Mutating a nanobody against a HEAT repeat protein

The target was a HEAT repeat domain-containing protein from Actinomycetes, possibly one domain of it: MPDYFASRKLLLELQSHESEVAVVADKLGWGLLGVLQENPAGLDPYEVIWGKSAALTLHYREDFLTKSPCAFVTGADERQVHTAARLVEARLKPATLDDLLEAADALRHIPADFALAVLRLGLGSPESFDERFATRIAEAAEHPQEEMRKAAAWATSYMIWTQFIQLLDQLAEHDPSDDVRRVARNILNAYLADSAS

The starting nanobody, numbered sequentially along its chain, was: QVQLQESGGGLVQPGGSLRLSCAASGLSSRGIFTSWYRQAPGKERELVATTYVGGSATQYADSVKGRFTISRDNAKNTVSLQMNSLKPEDTAVYYCNLLSYKLNFIKNYWGQGTQVTVSS

This is the structural model for those sequences.
């Protein structure tokens, strides 16, 4: 069975972002398909979906952990997804990959802000493994403060890069914090269950 | 572990009806949308019907409009496809497809398929 493709999540500035994504959908000729309310029990974010069909859709999402608004495209044809995603990106002018890396670097000495920046590295990461993102997430995973190590673990929940399996195993087995071990274990289990199926 | 279990396929005469069901297990999320696809031998997979979580929207391929009805039972985590006025050209393997979340990333799940054969 063929896979379903998703573009990277385009992180948007905070104000009125849903209406800006709706304008892009309208320009594409894509109607509203659904509005999904946040459900904390399943980590289900608030999400709005536009498209002509399930085969190619534009999503607006308010990420559950970071409350960051983002947009992305999903579909059954990878080329169509990437083409649509480039058009959407050009209209929305989201944070660039470099912006996300620079924010994490600039905030690394301000604990609460750094934790959020690390989570946003995960959320906005490219589709394929990127060493620049992985290095910063791994640095946060070795941070003396539990909050940073927990943010690093959660950052890996936005993608399945097999390169994070060792990092997650180390956190799950050896981190001094019960919370970090539990979070890392849950994410590692999801990684392994996905590859086993 | 998310599993999709399809049922309800079989052999039926033209003009007859079948009801397909897709039951999801291991799903802690409500999902994003559920679709039925079909694939006849030697043909490309075809989207047949979609139902979206959180909306009233349903969508159908032109070839099945008015004959097929997709429905959702949230209490049982089940999506069904009622197929009426079946024609020989509806003969295919029918697949359930679920787009949902696993942690914070989107996952696509497929059933194994159920055969529908419409012949006189």
């Amino acid at each position: 069975m063929p896979d379903y493709f998703a573009s990277r999540k385009l992180l948007l500035e905070l104000q009125s972002h849903e209406s800006e994504v709706a304008v892009v959908a309208d320009k594409l000729g894509w109607g509203l398909l659904g509005v999904l309310q946040e459900n904390p029990a399943g980590l289900d974010p608030y999400e709005v979906i536009w498209g002509k069909s399930a085969a190619l859709t534009l999503h607006y999402r308010e990420d559950f952990l970071t409350k960051s608004p983002c947009a992305f495209v999903t579909g059954a044809d990878e080329r169509q997804v990437h083409t649509a995603a480039r058009l959407v990106e050009a209209r929305l002018k989201p944070a660039t990959l470099d912006d996300l890396l620079e924010a994490a670097d600039a905030l690394r000495h301000i604990p609460a802000d750094f934790a959020l920046a690390v989570l946003r590295l995960g959320l906005g990461s490219p589709e394929s493994f990127d060493e620049r993102f992985a290095t910063r997430i791994a640095e946060a995973a070795e941070h003396p403060q539990e909050e940073m190590r927990k943010a690093a673990a959660w950052a890996t929940s936005y993608m399945i890069w097999t390169q994070f399996i060792q990092l997650l195993d180390q956190l799950a087995e050896h981190d001094p914090s019960d919370d970090v071990r539990r979070v890392a274990r849950n994410i590692l289990n999801a990684y392994l269950a996905d590859s086993a199926s | 572990q998310v599993q999709l279990q399809e049922s309800g396929g079989g052999l039926v005469q033209p003009g007859g009806s079948l009801r397909l069901s897709c039951a999801a297990s291991g799903l802690s999320s409500r999902g994003i949308f559920t679709s039925w696809y079909r694939q006849a031998p030697g043909k490309e997979r075809e989207l047949v019907a979609t139902t979206y979580v959180g909306g009233s929207a349903t969508q159908y391929a032109d070839s099945v409009k008015g004959r097929f009805t997709i429905s959702r039972d949230n209490a049982k985590n089940t999506v069904s496809l009622q197929m009426n006025s079946l024609k020989p050209e509806d003969t295919a393997v029918y697949y359930c497809n679920l787009l949902s979340y696993k942690l914070n990333f989107i996952k696509n799940y497929w059933g194994q398929g159920t055969q529908v054969t419409v012949s006189s």

All structures and binding effects described here were computed, and none were measured.

1. S35->G in the binder's CDR1 was predicted to strongly disfavor binding. The serine had only grazed target A54, and glycine made no steady contact. Elsewhere, binder F33 lost its packing on target Y4, and binder Q59 its hydrogen bond to the target's K52 backbone. Glycine's flexibility may have loosened the strand supporting these binding loops.

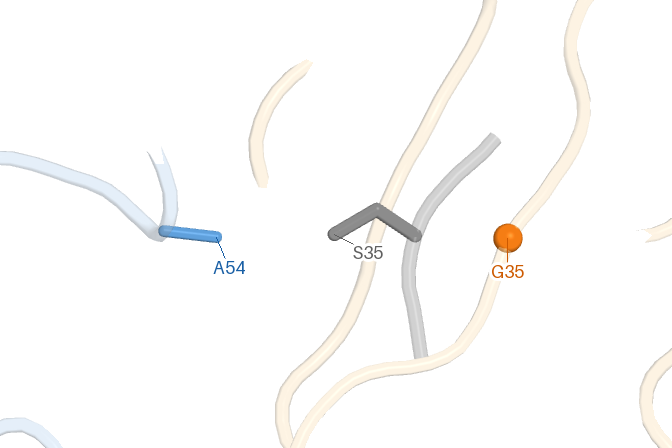
S35->G beside target A54, with the old side chain gray, the new one orange and target residues blue. Throughout, dashed lines are the polar contacts of just the one model drawn; the text follows the consensus of the predictions, so the two can differ.

2. S28->D, also in CDR1, left predicted affinity about as it was. The serine had brushed target G42, while aspartate had no lasting partner, so the added charge probably lay too far out to matter. The mutant was not kept.

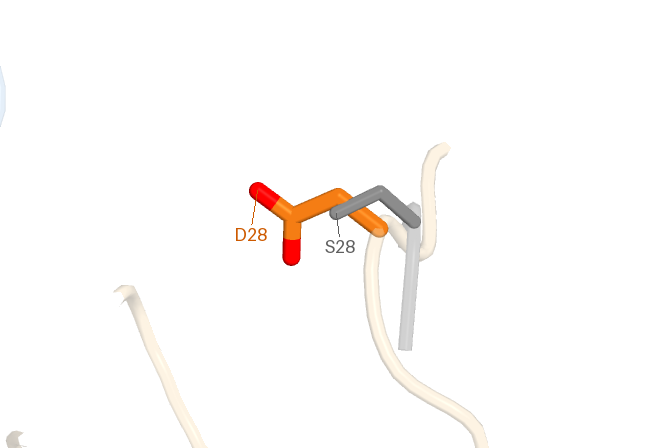
S28->D, with no target residue close enough to be drawn.

3. S29->Y in CDR1 was a probable impairment. Serine had hydrogen-bonded to target D44, but tyrosine found no steady contact, and the backbone of neighboring binder R30 also lost its bond to D44. A small hydroxyl side chain seemed to suit this acidic loop better than a bulky ring.

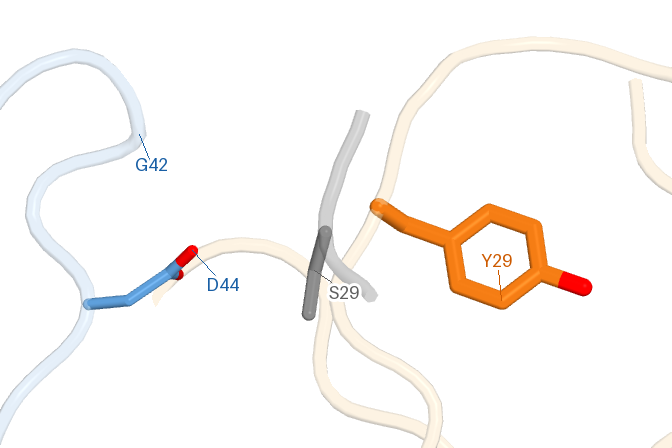
S29->Y near target G42 and D44.

4. I32->T in CDR1 strongly disfavored binding in the model. Isoleucine had lightly touched target L36, E47, I49 and H59, whereas threonine grazed only I49. Binder S29 and the R30 backbone both lost hydrogen bonds to target D44. A larger hydrophobic residue here may have helped hold the loop in position.

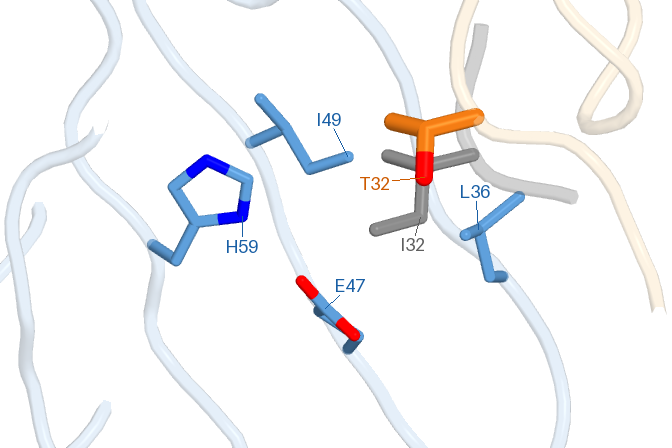
I32->T among target L36, E47, I49 and H59.

5. L103->I in CDR3 left expected affinity essentially unchanged. Leucine had packed against target S157, I187 and A190, and isoleucine retained the latter two. This helical surface apparently accepted either shape of aliphatic side chain. The starting nanobody remained the best design so far.

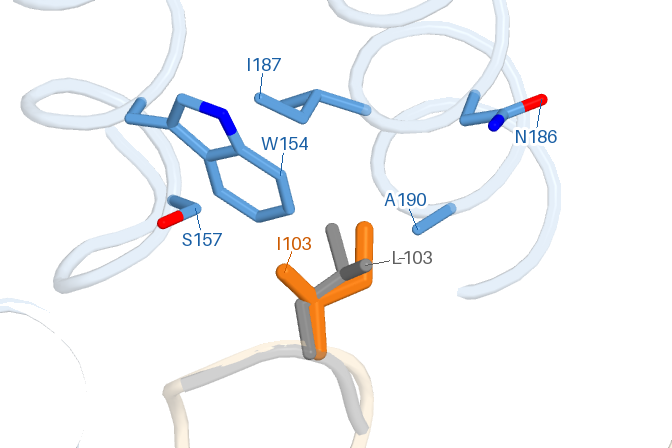
L103->I near target S157, I187 and A190.

6. L99->I in CDR3 was a probable improvement. Both residues packed on target Y4, so the differences lay elsewhere. Binder F33 gained packing on target I49 and T57, and binder Y52 replaced T50 against target A54, although binder R30 lost its salt bridge and backbone bond to target D44. Isoleucine's branching near the backbone may have reseated the neighboring side chains. This mutant became the best design so far.

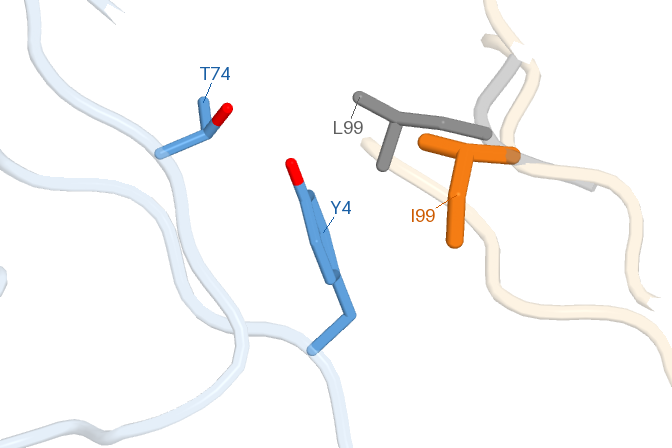
L99->I beside target Y4 and T74.

7. G54->A + F105->I, in CDR2 and CDR3, had a neutral predicted influence on binding. Alanine packed on target L36, replacing glycine's backbone hydrogen bond with target V35. Isoleucine kept phenylalanine's contacts with target I160, A190 and Y191 but lost S157 and M159. Gains and losses may have offset each other, and neither mutation was kept.

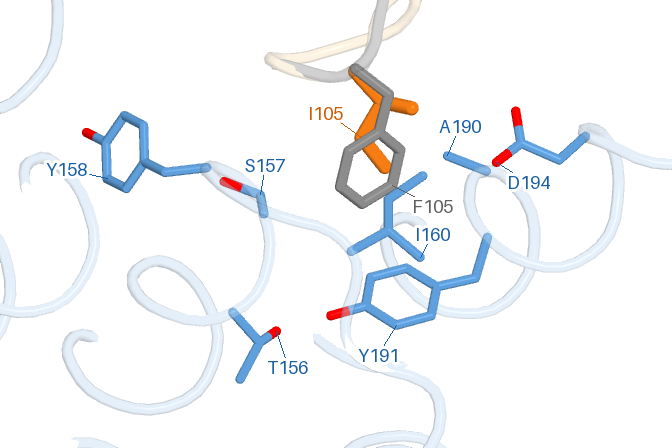
F105->I near target S157, I160, A190 and Y191.

8. I32->L + N108->S, in CDR1 and CDR3, improved predicted affinity. Leucine stayed hydrophobic and lightly touched target L36 and I49 as before, now also reaching H59. Asparagine had bonded to the target's P2 backbone and packed on Y4, while serine merely skimmed that segment. Binder Y52 gained packing on target S53, and binder K107 on target D194. These contacts did not clearly explain the gain, and neither mutation could be credited alone. Both joined I99 in the best design so far.

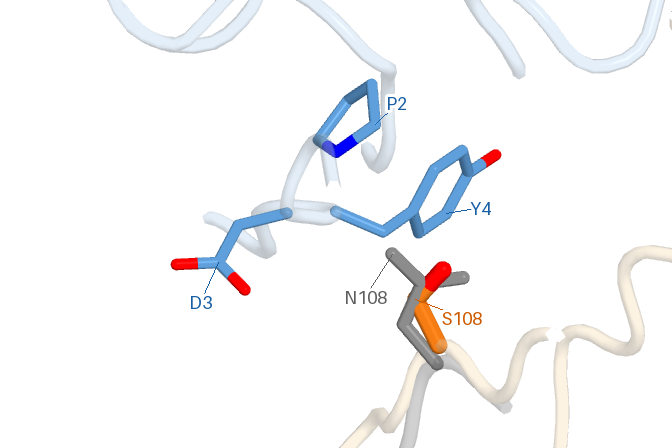
N108->S beside target P2, D3 and Y4.

9. V53->P + K102->R, in CDR2 and CDR3, was a probable wash and was not kept. Proline lay against target L36 as valine had, and arginine against target A190 as lysine had. Binder L32 gained packing on target I49, while binder G54 lost its backbone bond with target V35, possibly an even trade.

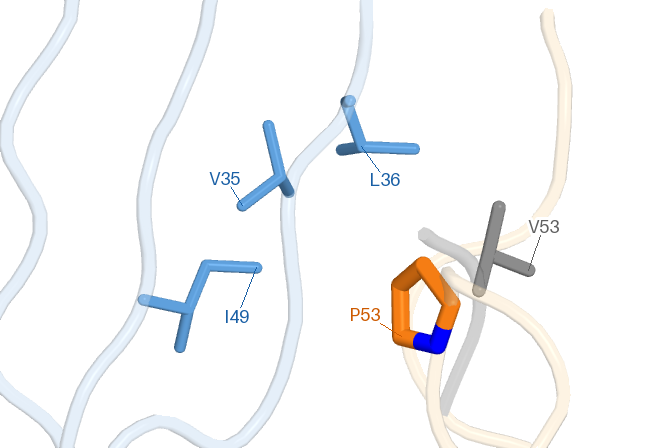
V53->P near target V35, L36 and I49.

10. F33->L in CDR1 was predicted to disfavor binding heavily. The phenylalanine ring had packed on target Y4, I49, A54 and T57, but leucine only grazed Y4. Binder S29 also lost its bond to target D44, and binder Y101 its packing on target E47. Leucine appeared to fit this largely nonpolar site poorly.

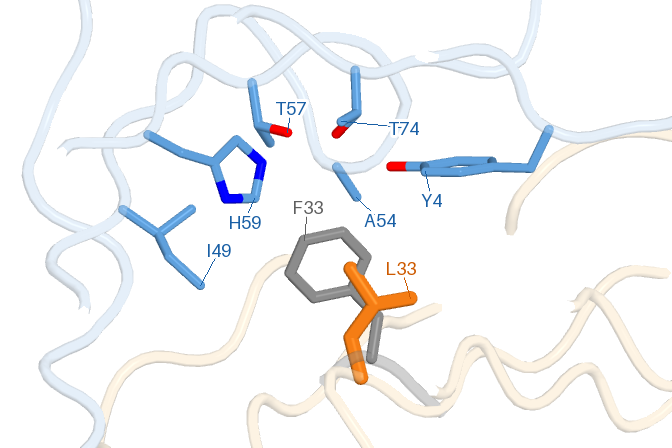
F33->L among target Y4, I49, A54 and T57.

11. F33->Y + F105->N weakened predicted affinity. Tyrosine preserved the packing on target Y4, I49 and A54 and hydrogen-bonded to T57 and H59. Asparagine bonded to the target's S157 backbone and still packed on I160, but gave up phenylalanine's contacts with Y158, M159, A190 and Y191. Burying polar groups costs their interactions with water, which the new bonds may not have repaid. Either mutation could have been responsible.

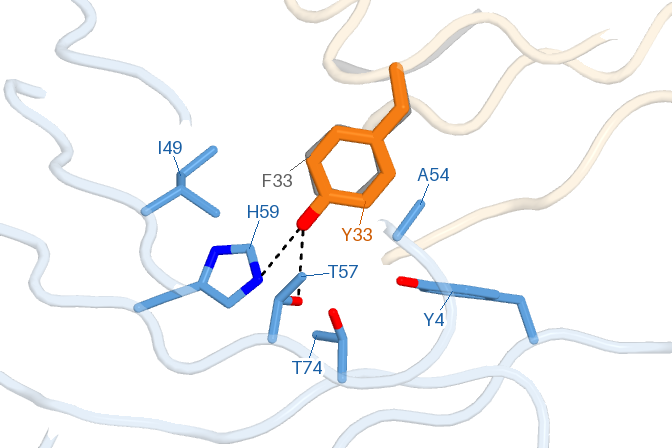
F33->Y among target Y4, I49, A54, T57 and H59.

12. F33->I + F105->I was a probable wash and was set aside. Binder I33 packed only on target A54, and binder I105 on target I160, A190 and Y191, both covering less than the rings had. Binder L103 gained packing on target W154. The contacts did not explain why this mutant fared so much better than F33->L, but an aromatic ring at position 33 was evidently not essential in this combination.

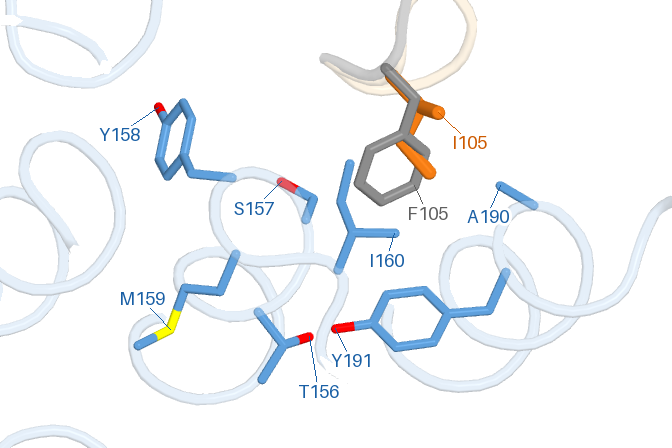
F105->I near target Y158, M159, I160, A190 and Y191.

13. S29->D + F33->H in CDR1 strongly disfavored binding in the prediction. The mutant could not be placed reliably on the target, so its contacts were unknown. Aspartate might have been repelled by target D44, serine's former partner, and histidine might have been too polar for phenylalanine's site. The two effects could not be separated.

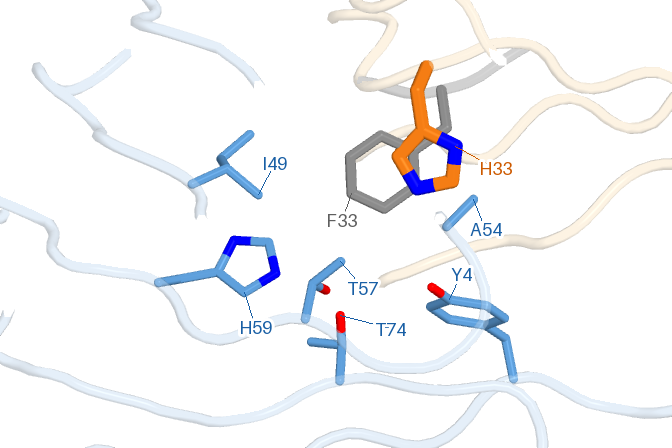
F33->H with target Y4, I49, A54 and T57.

14. I106->P in CDR3 left modelled affinity about the same and was not carried forward. Proline packed on target Y4, A6 and T74, just as isoleucine had. Nearby, binder L103 shifted from target I187 to Y191, and binder N104 exchanged its bond to target S157 for a backbone bond to K9. The loop seemed able to accommodate the rigid ring.

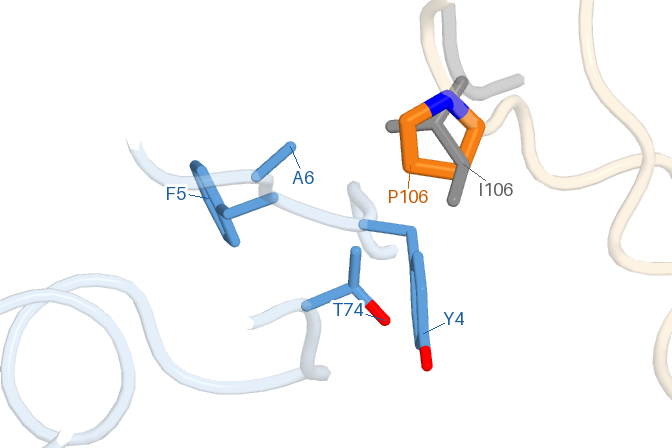
I106->P beside target Y4, F5, A6 and T74.

15. F105->R in CDR3 was a probable wash and was not adopted. Of phenylalanine's broad packing, arginine retained only target I160, but it formed a salt bridge with target D194. Binder L103 picked up target S157, I160 and Y191 while leaving I187. The charge pair and the neighbor's shift may have compensated for the missing ring.

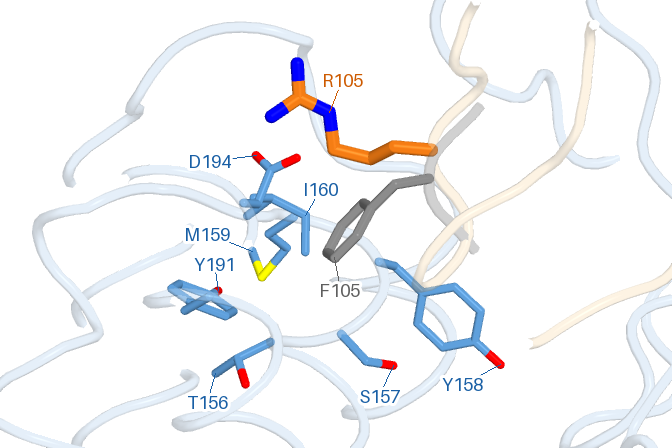
F105->R near target I160, Y191 and D194.

16. Q59->S in CDR2 had a neutral computed influence on binding and was not kept. Glutamine had bonded to the target's K52 backbone and packed on S53, both of which the shorter serine scarcely reached. Binder S29 also lost its bond to target D44. These contacts apparently contributed little here.

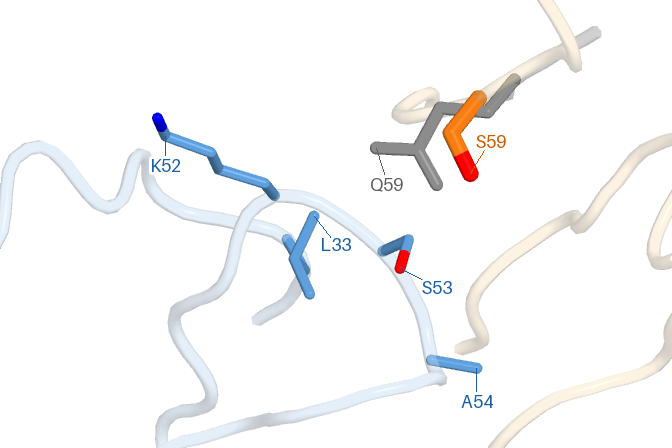
Q59->S beside target K52, S53 and A54.

The best design overall was mutant 8, carrying I32->L + L99->I + N108->S. It was predicted to bind far better than the starting nanobody, with a confidently modelled interface. Its sequence was: QVQLQESGGGLVQPGGSLRLSCAASGLSSRGLFTSWYRQAPGKERELVATTYVGGSATQYADSVKGRFTISRDNAKNTVSLQMNSLKPEDTAVYYCNLISYKLNFIKSYWGQGTQVTVSS

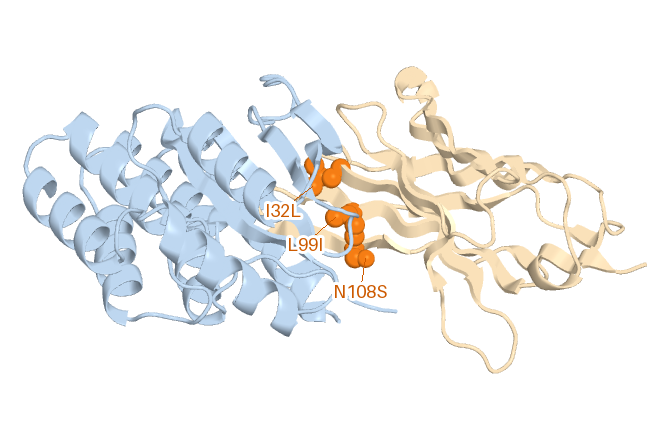
The final complex, with the target pale blue, the binder pale orange and side chains that differ from the start as orange spheres.

For this target, the predictions favored hydrophobic packing on the strands and N-terminal loop: binder F33 against target Y4, I49, A54 and T57, with isoleucine at binder position 99 and isoleucine or proline at 106 also meeting Y4. They favored a sizeable aliphatic residue at binder position 32, with leucine paired with S108 in the best design, and serine at both 29 and 35. On the target's helices, leucine or isoleucine suited binder position 103, while 105 accepted phenylalanine, arginine or, in paired mutants, isoleucine.

The modelled interface also rested on positions never varied. Binder R30 and Y52 packed on target L36 and L33 respectively, and binder W110 on the target's N-terminus. Binder Y101 hydrogen-bonded to target E47 and R61, binder N104 to target S157, and binder K107 formed a salt bridge with target D194.

The predictions argued against binder G35, T32, L33 and Y29, and against the pairs Y33 with N105 and D29 with H33. Every predicted loss involved a CDR1 mutation, sometimes at a residue that hardly touched the target, so that loop called for the most care.